The target is a bacterial arylmalonate decarboxylase.

Target sequence: MKDYAIKGRLAVATPQANPTIEAEVRRILPNDVDYCTLRLLSESSDPKTRLIEYLTSLPEIIKSQFSGLSVHSLLFGCTASSYLTDEKTEKNVLRLASEALDGAQVITATEAIKQYFNKNNIKKIGILTPYPTWLQQHAEKYWADHGVEVIATERVEIGSDDTYKIYELSTNDARPGLVRLTKEDCDAVLISGTGMPSLRLISELGSTGKKIVSSNYAMTLIGLSYLGLSPKNQKDWFN

Starting minibinder sequence: SRLDKLTLDQAIKLRNFANVLNFVEAVEADDEVSEEDKEEARHQLAVAFRALMKAFPGYTDEEIQSLLDELAAQ

Predicted structure:
Amino acid sequence: MKDYAIKGRLAVATPQANPTIEAEVRRILPNDVDYCTLRLLSESSDPKTRLIEYLTSLPEIIKSQFSGLSVHSLLFGCTASSYLTDEKTEKNVLRLASEALDGAQVITATEAIKQYFNKNNIKKIGILTPYPTWLQQHAEKYWADHGVEVIATERVEIGSDDTYKIYELSTNDARPGLVRLTKEDCDAVLISGTGMPSLRLISELGSTGKKIVSSNYAMTLIGLSYLGLSPKNQKDWFN
Amino acid sequence: SRLDKLTLDQAIKLRNFANVLNFVEAVEADDEVSEEDKEEARHQLAVAFRALMKAFPGYTDEEIQSLLDELAAQ
Repeated sequence: MKDYAIKGRLAVATPQANPTIEAEVRRILPNDVDYCTLRLLSESSDPKTRLIEYLTSLPEIIKSQFSGLSVHSLLFGCTASSYLTDEKTEKNVLRLASEALDGAQVITATEAIKQYFNKNNIKKIGILTPYPTWLQQHAEKYWADHGVEVIATERVEIGSDDTYKIYELSTNDARPGLVRLTKEDCDAVLISGTGMPSLRLISELGSTGKKIVSSNYAMTLIGLSYLGLSPKNQKDWFN
Repeated sequence: SRLDKLTLDQAIKLRNFANVLNFVEAVEADDEVSEEDKEEARHQLAVAFRALMKAFPGYTDEEIQSLLDELAAQ
């Protein structure tokens, strides 16, 4: 009889200073699914370079931190890395990362969100981000380039061009912008990013009839789908 | 169930292979997917297959297929 990971084990790759992914993934996962975390590392003081390096270093980080550990899939917990990295480079990195995991699926936030949009026939979105303006513009371009119309945007101000300040945000910081977006004529609202809390807002505003999805929620749904499992009911996330 | 007797590593490798096989089958059937992307999916399957065989030393192909069939029936 197995004591742990009875129904599965995921890898969660998180930026070195991001504590939010682990907390949110744990609340979505059923009790019999465990995860092991690896920290994405970069020594760069430049936020754009750091975000790109989180993705481009992923195969090496897997080899150094997960040697001898088997996982069903890996959730790559940095949405911005995909917004900033050209598609050819990203594709090559994800192939190498999957090879380092013995062929297991590597799930990016952007791919998980695309699958959620396709499944739910979502073509028009509002987007909420904690990003500085320069990064918000990359997010908007990314979705437009992938056939998704961004009809409204909201930014949660962090008072810095450095993305480390994202990890200090709360649900209360994010709520006003999200509420405004739910009133837009869009198919769904995307909470883009893995560092800003999303789950309380998804559960609070789910009864409005507007679909709300976040990077952390979408990735975890895909990881569970590879296990044939459903997420915890939203009512149980914080109780 | 024979699945319940597997080590955790064996159970993971078996499910990973099944998932990659399903992914490859979907990609191969989709005429809108480029040949380059289809080749990448086949490579992923080859990697998953090698890991599967390493986790099940001494198993025949028929024994592996039987385990995959049992997994699919869950």

All structures and binding outcomes below are computed predictions, with no experimental measurement behind them.

## Design 1: F23Q

Versus the starting sequence, which is the first working design, F23Q is predicted to bind worse. In binder helix 1, Phe23 only grazes target Gln105, whereas Gln23 hydrogen-bonds to it. However, binder Gln44 loses its hydrogen bond to the backbone of target Gly103, a loss that may outweigh the gain. The mutation is not kept.

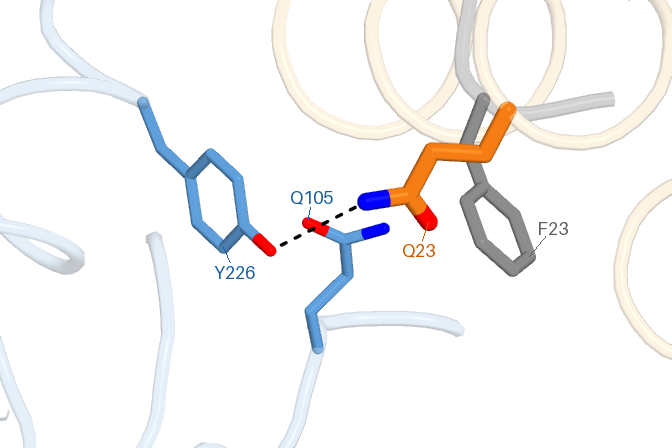
F23Q, with the old side chain in gray, the new one in orange, and target Gln105 and Tyr226 in blue. The close-ups each come from a single predicted structure, whose polar contacts are dashed; a bond that most other predictions lack is treated as absent in the text.

## Design 2: R15N/N19W/F23Y/H43R

The computed effect of R15N/N19W/F23Y/H43R is strongly unfavorable for binding. In binder helix 1, Asn15 keeps the arginine's contact with target His72 but not with Leu227. Trp19 engages target Tyr226 much as asparagine does, and Tyr23 finds no stable partner. In helix 2, Arg43 gives up the histidine's hydrogen bond and packing with target Glu99. Binder Asn16 also loses its hold on target Val71 and His72, and binder Gln44 its bond to target Ser98. No single mutation can be blamed, and all are dropped.

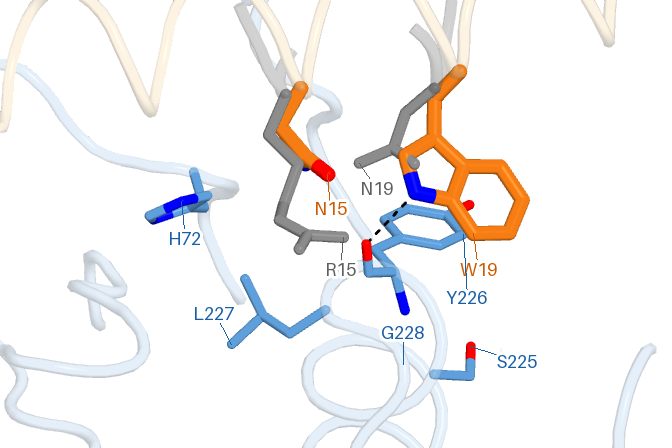
R15N and N19W, with target His72, Tyr226 and Leu227 among the residues drawn.

## Design 3: V20R

With V20R, predicted binding improves over the working design. Val20, in binder helix 1, only brushes target Gly103 and Gln105. Arg20 hydrogen-bonds to target Ser98 and the backbone of Gly103 and Ala104, and lies against Gln105. Its length and multiple donors probably suit the carbonyl oxygens of this target loop. Binder Gln44 shifts its backbone bond from target Gly103 to Arg95, and binder Asn19 stops packing against target Tyr226. V20R is carried forward.

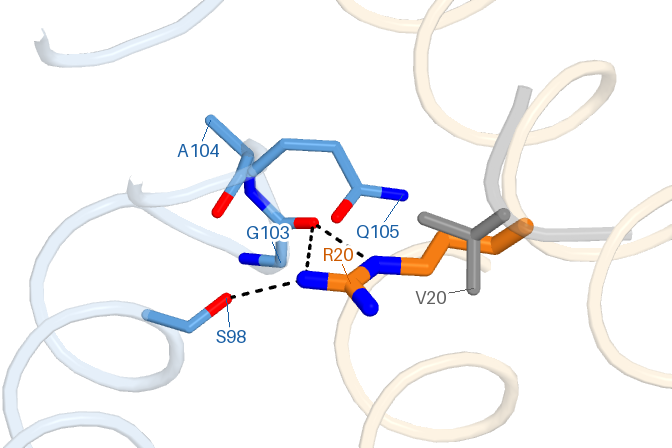
V20R beside target Ser98, Gly103, Ala104 and Gln105.

## Design 4: F23Q with Arg20 present

The binder with F23Q should bind the target more avidly than the working design. Here Phe23 has no lasting target contact and Gln23 only skims target Gln105, while binder Gln44 loses its bond to target Ser98. These contacts do not explain the gain. The same mutation is unfavorable in design 1, so its effect evidently depends on the residue at binder position 20, about one helical turn away. F23Q joins V20R in the working design.

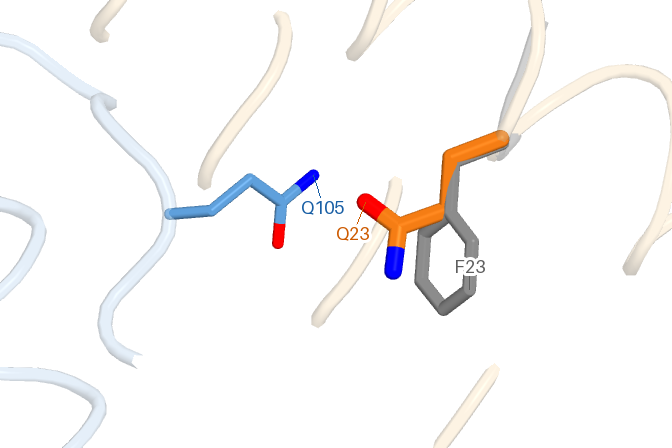
F23Q beside target Gln105.

## Design 5: V27M

By the model's reckoning, the V27M variant is about as good a binder as the working design. Neither valine nor the longer methionine makes a persistent target contact from this helix 1 position, which probably accounts for the indifference. Binder Val27 stays.

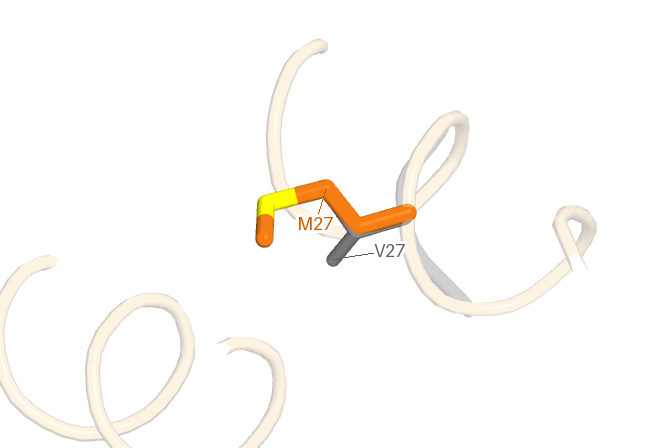
V27M, with no target residue near enough to be drawn.

## Design 6: E40K

Compared with the working design, E40K is predicted to bind far worse. Glu40, in binder helix 2, packs against target Arg95 and forms a salt bridge with it; Lys40 merely grazes target Lys91. Binder Asp37 also loses its salt bridge to Lys91, and binder His43 its hydrogen bond and packing with Arg95. A positive charge facing these two basic target residues likely repels them and unsettles the neighboring contacts. The mutation is discarded.

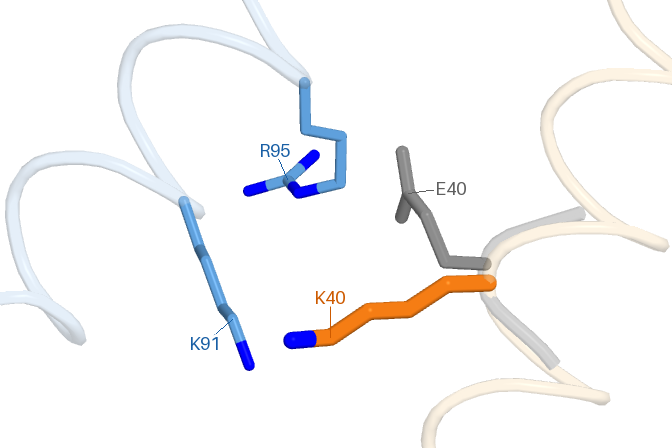
E40K with target Lys91 and Arg95.

## Design 7: H43P

The modelled effect of H43P is unfavorable for binding. Binder His43 hydrogen-bonds to and rests against target Arg95 and Glu99, while Pro43 holds neither. Binder Glu40 also loses its salt bridge and packing with Arg95, although binder Gln44 regains its bond to target Ser98. Proline lacks both the imidazole ring and a backbone amide hydrogen, so it may distort helix 2 as well as remove contacts. His43 is retained.

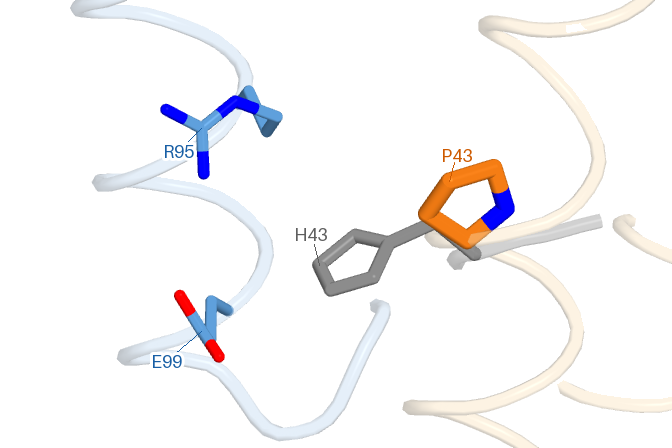
H43P with target Arg95 and Glu99.

## Design 8: I12N/N16F/R20Q/Q44L

With I12N/N16F/R20Q/Q44L, predicted binding deteriorates sharply versus the working design. The variant cannot be placed reliably on the target, so only the former contacts can be described. Binder Ile12 lies against target Ser70, Val71 and His72. Binder Asn16, Arg20 and Gln44 all hydrogen-bond to the target backbone, at Val71, the Gly103–Ala104 loop and Arg95, respectively. Lost hydrophobic packing and lost hydrogen bonds could both contribute, but their shares cannot be separated. The working design is unchanged.

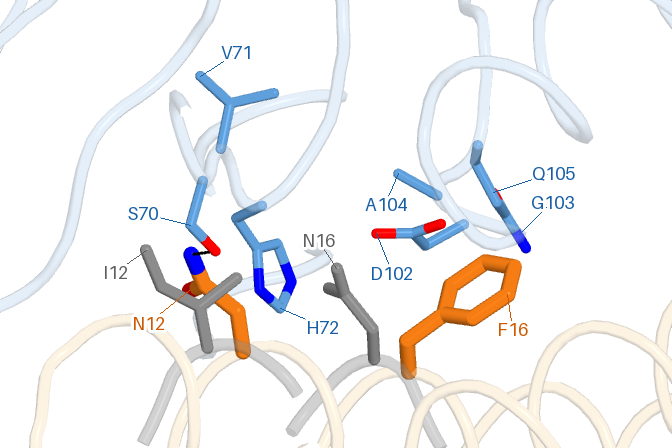
N16F and I12N, with target Ser70 to His72 and Asp102 to Gln105.

## Design 9: D9E/A18L/Q44L/R50K

The binder carrying D9E/A18L/Q44L/R50K is expected to bind more avidly than the working design. In helix 2, Leu44 trades the glutamine's bond to the target Arg95 backbone for packing against target Ser98. In helix 1, Glu9 preserves the hydrogen bond to target Ser70. Binder positions 18 and 50 have no stable target contact before or after. Binder Glu40 gains packing with target Lys91, binder His43 loses its contacts with Arg95, and binder Lys13 stops packing against target Asp102.

A nonpolar fit against the target helix is a plausible contributor, as is the greater helix propensity of glutamate over aspartate, but no mutation is tested alone. All four are carried forward.

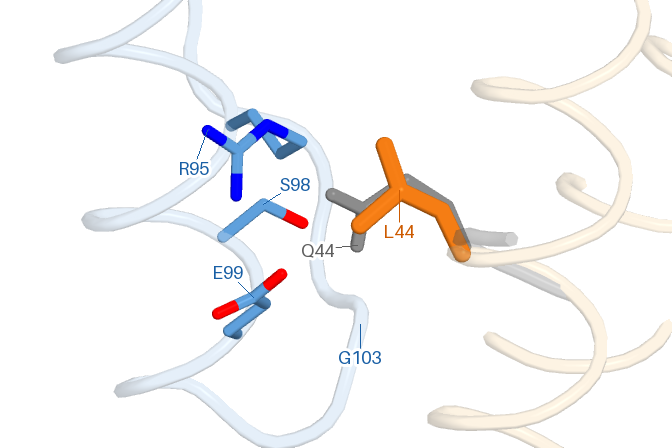
Q44L with target Arg95, Ser98, Glu99 and Gly103.

## Design 10: D4E

As modelled, the D4E variant is about as good a binder as the working design. In the binder's N-terminal loop, either acid makes only glancing contact with target Lys2, so the extra methylene seems to matter little. Added packing of binder Lys13 with target Asp102, and of binder His43 with target Arg95, brings no evident benefit. Binder Asp4 stays.

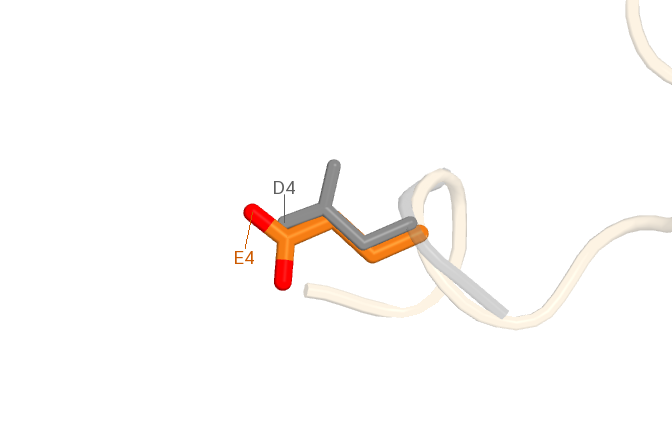
D4E, with no target residue close enough to appear.

## Design 11: E40Q

Versus the working design, E40Q is predicted to bind about equally well. Binder Gln40 still lies against target Arg95 but loses the salt bridge and the packing with target Lys91. Binder Lys13 and His43 gain the same packing as in design 10. The salt bridge thus appears dispensable here, suggesting that the E40K penalty, seen in an earlier background, owes more to adding a positive charge than to removing a negative one. Glu40 is retained.

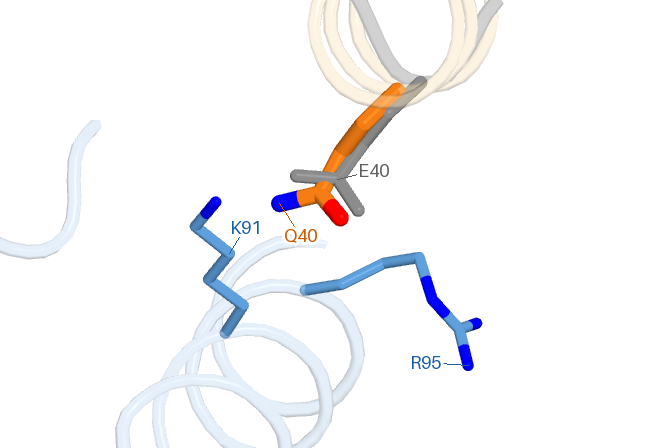
E40Q with target Lys91 and Arg95.

## Design 12: E9D/L44K/F49N/P57A

The predicted effect of E9D/L44K/F49N/P57A on binding is unfavorable. Binder Lys44 loses the leucine's packing against target Ser98 and finds no replacement. Binder Asp9 keeps the bond to target Ser70, while positions 49 (helix 2) and 57 (a loop) remain without lasting target contacts. Binder Glu40 loses its packing with target Lys91, although binder Arg20 gains a bond to target Gln105 and binder Lys13 and His43 gain packing. L44K is the most visible suspect, but the other mutations could affect the binder's fold. None is kept.

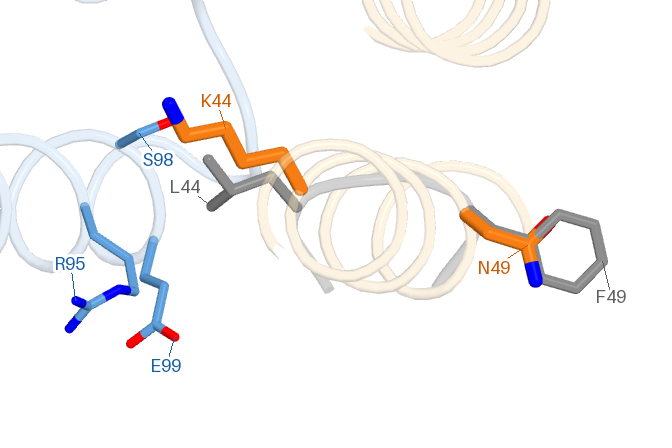
L44K and F49N, with target Arg95, Ser98 and Glu99.

## Design 13: L44R

With L44R, computed binding deteriorates relative to the working design. Binder Arg44 gives up the packing against target Ser98 and only brushes target Lys91, Leu94 and Arg95. Binder Glu40 again loses its Lys91 contact, and gains by binder Lys13 at target Asp102 and Arg20 at target Gln105 do not compensate. Together with design 12, this suggests that a long cationic side chain suits this partly basic target helix less well than leucine does. Leu44 stays.

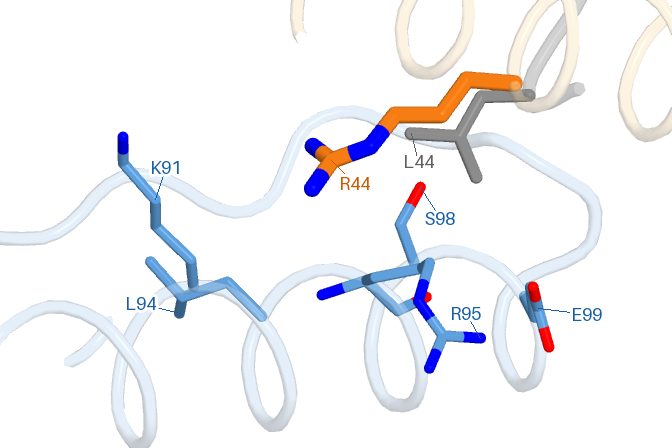
L44R with target Lys91, Leu94, Arg95, Ser98 and Glu99.

## Design 14: Q23K

The binder with Q23K should bind about as avidly as the working design. Binder Lys23 loses the glutamine's faint contact with target Gln105, which therefore seems to contribute little. Elsewhere, binder Lys13 gains packing with target Asp102 and binder Glu40 loses it with target Lys91. Gln23 is retained.

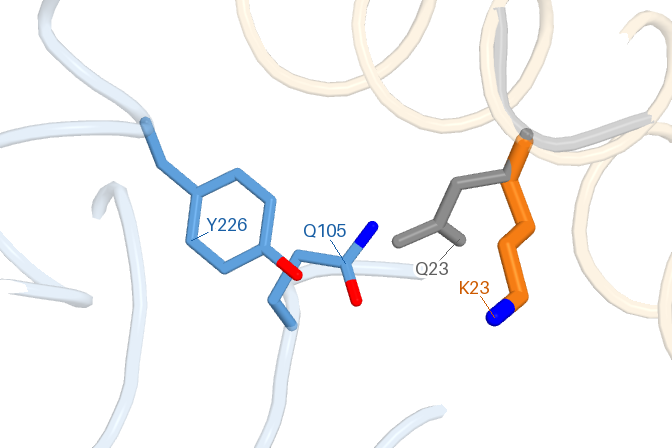
Q23K with target Gln105 and Tyr226.

## Design 15: L6D/I12K/R15M/E36R

By the model's estimate, the L6D/I12K/R15M/E36R variant is a far weaker binder than the working design. No dependable bound arrangement emerges, so its contacts are unknown. Beforehand, binder Leu6 bonds through its backbone to target Lys2, Ile12 covers target Ser70 to His72, Arg15 rests against target His72 and Leu227, and Glu36 grazes target Lys91. A charge at the packed position 12 could be costly, as could an arginine near Lys91. Design 8 also replaces Ile12 with a polar residue, but neither design isolates that change. The set is discarded.

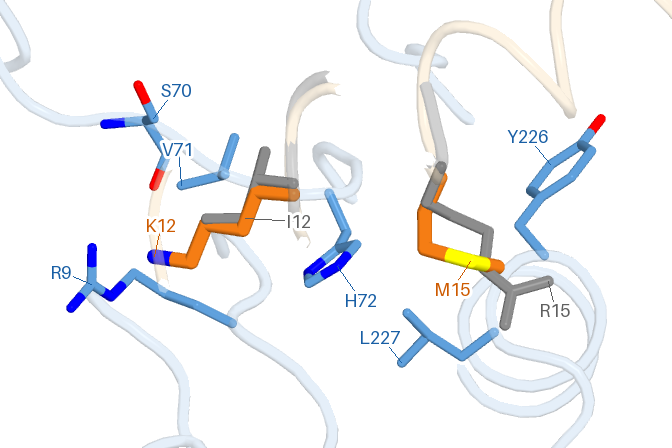
I12K and R15M laid onto the earlier design's pose, with target residues including Ser70, Val71, His72 and Leu227.

## Design 16: E9K

Against the working design, E9K is predicted to bind about equally well. Binder Glu9 hydrogen-bonds to target Ser70, which Lys9 only skims, and binder Glu40 loses its packing with target Lys91. The hydrogen bond appears expendable, perhaps because binder Lys13 also bonds to Ser70. The mutation is not adopted.

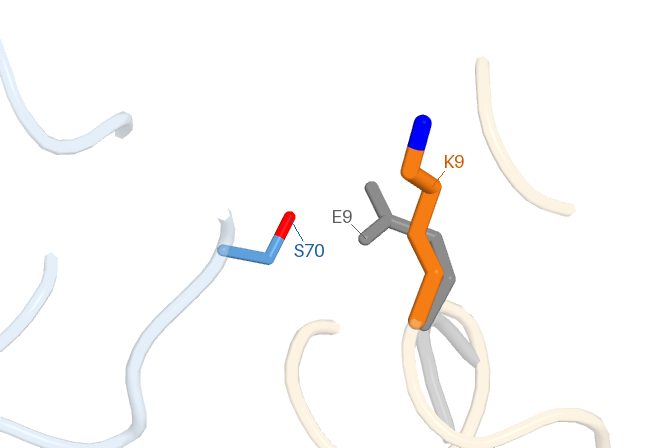
E9K beside target Ser70.

## Final design

Design 9 ranks best overall. It differs from the start by D9E/A18L/V20R/F23Q/Q44L/R50K and is predicted to bind far better, with a confidently modelled interface.

Final sequence: SRLDKLTLEQAIKLRNFLNRLNQVEAVEADDEVSEEDKEEARHLLAVAFKALMKAFPGYTDEEIQSLLDELAAQ

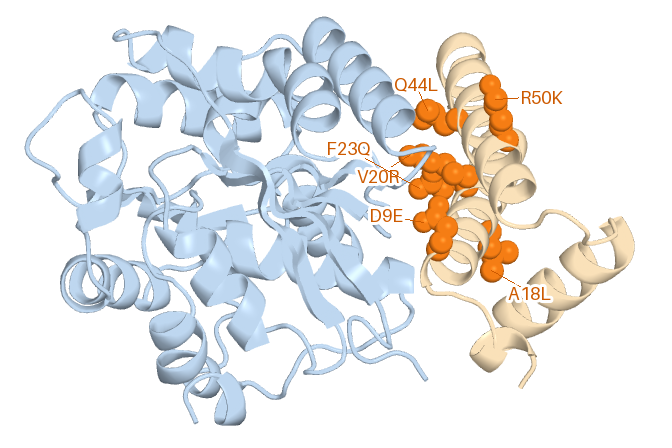
The final complex, with the target in pale blue, the binder in pale orange, and side chains that differ from the start as orange spheres.

## What the predictions favor

On binder helix 1, the predictions favor arginine at position 20, donating hydrogen bonds to target Ser98 and the Gly103–Ala104 backbone. Hydrophobic Ile12, the small amide of Asn16 and the long side chain of Arg15 gather around target His72; replacing them is disfavored, though tested only in combinations. Binder Lys13 pairs with target Asp102, and binder Asn19 with the target Tyr226 backbone. At binder position 23, glutamine is preferred to phenylalanine only once Arg20 is present, and lysine then serves about as well.

On binder helix 2, they favor Asp37 opposite target Lys91, glutamate or glutamine at 40 against target Arg95, histidine at 43 against target Glu99, and leucine at 44 against target Ser98. Binder Val47 and Ala51, never varied, add nonpolar packing near target Asp102.

Binder positions 4, 9 and 27 tolerate the substitutions tried. The changes to avoid are positive charge at 40 or 44, proline at 43 and, less certainly, a polar residue at 12.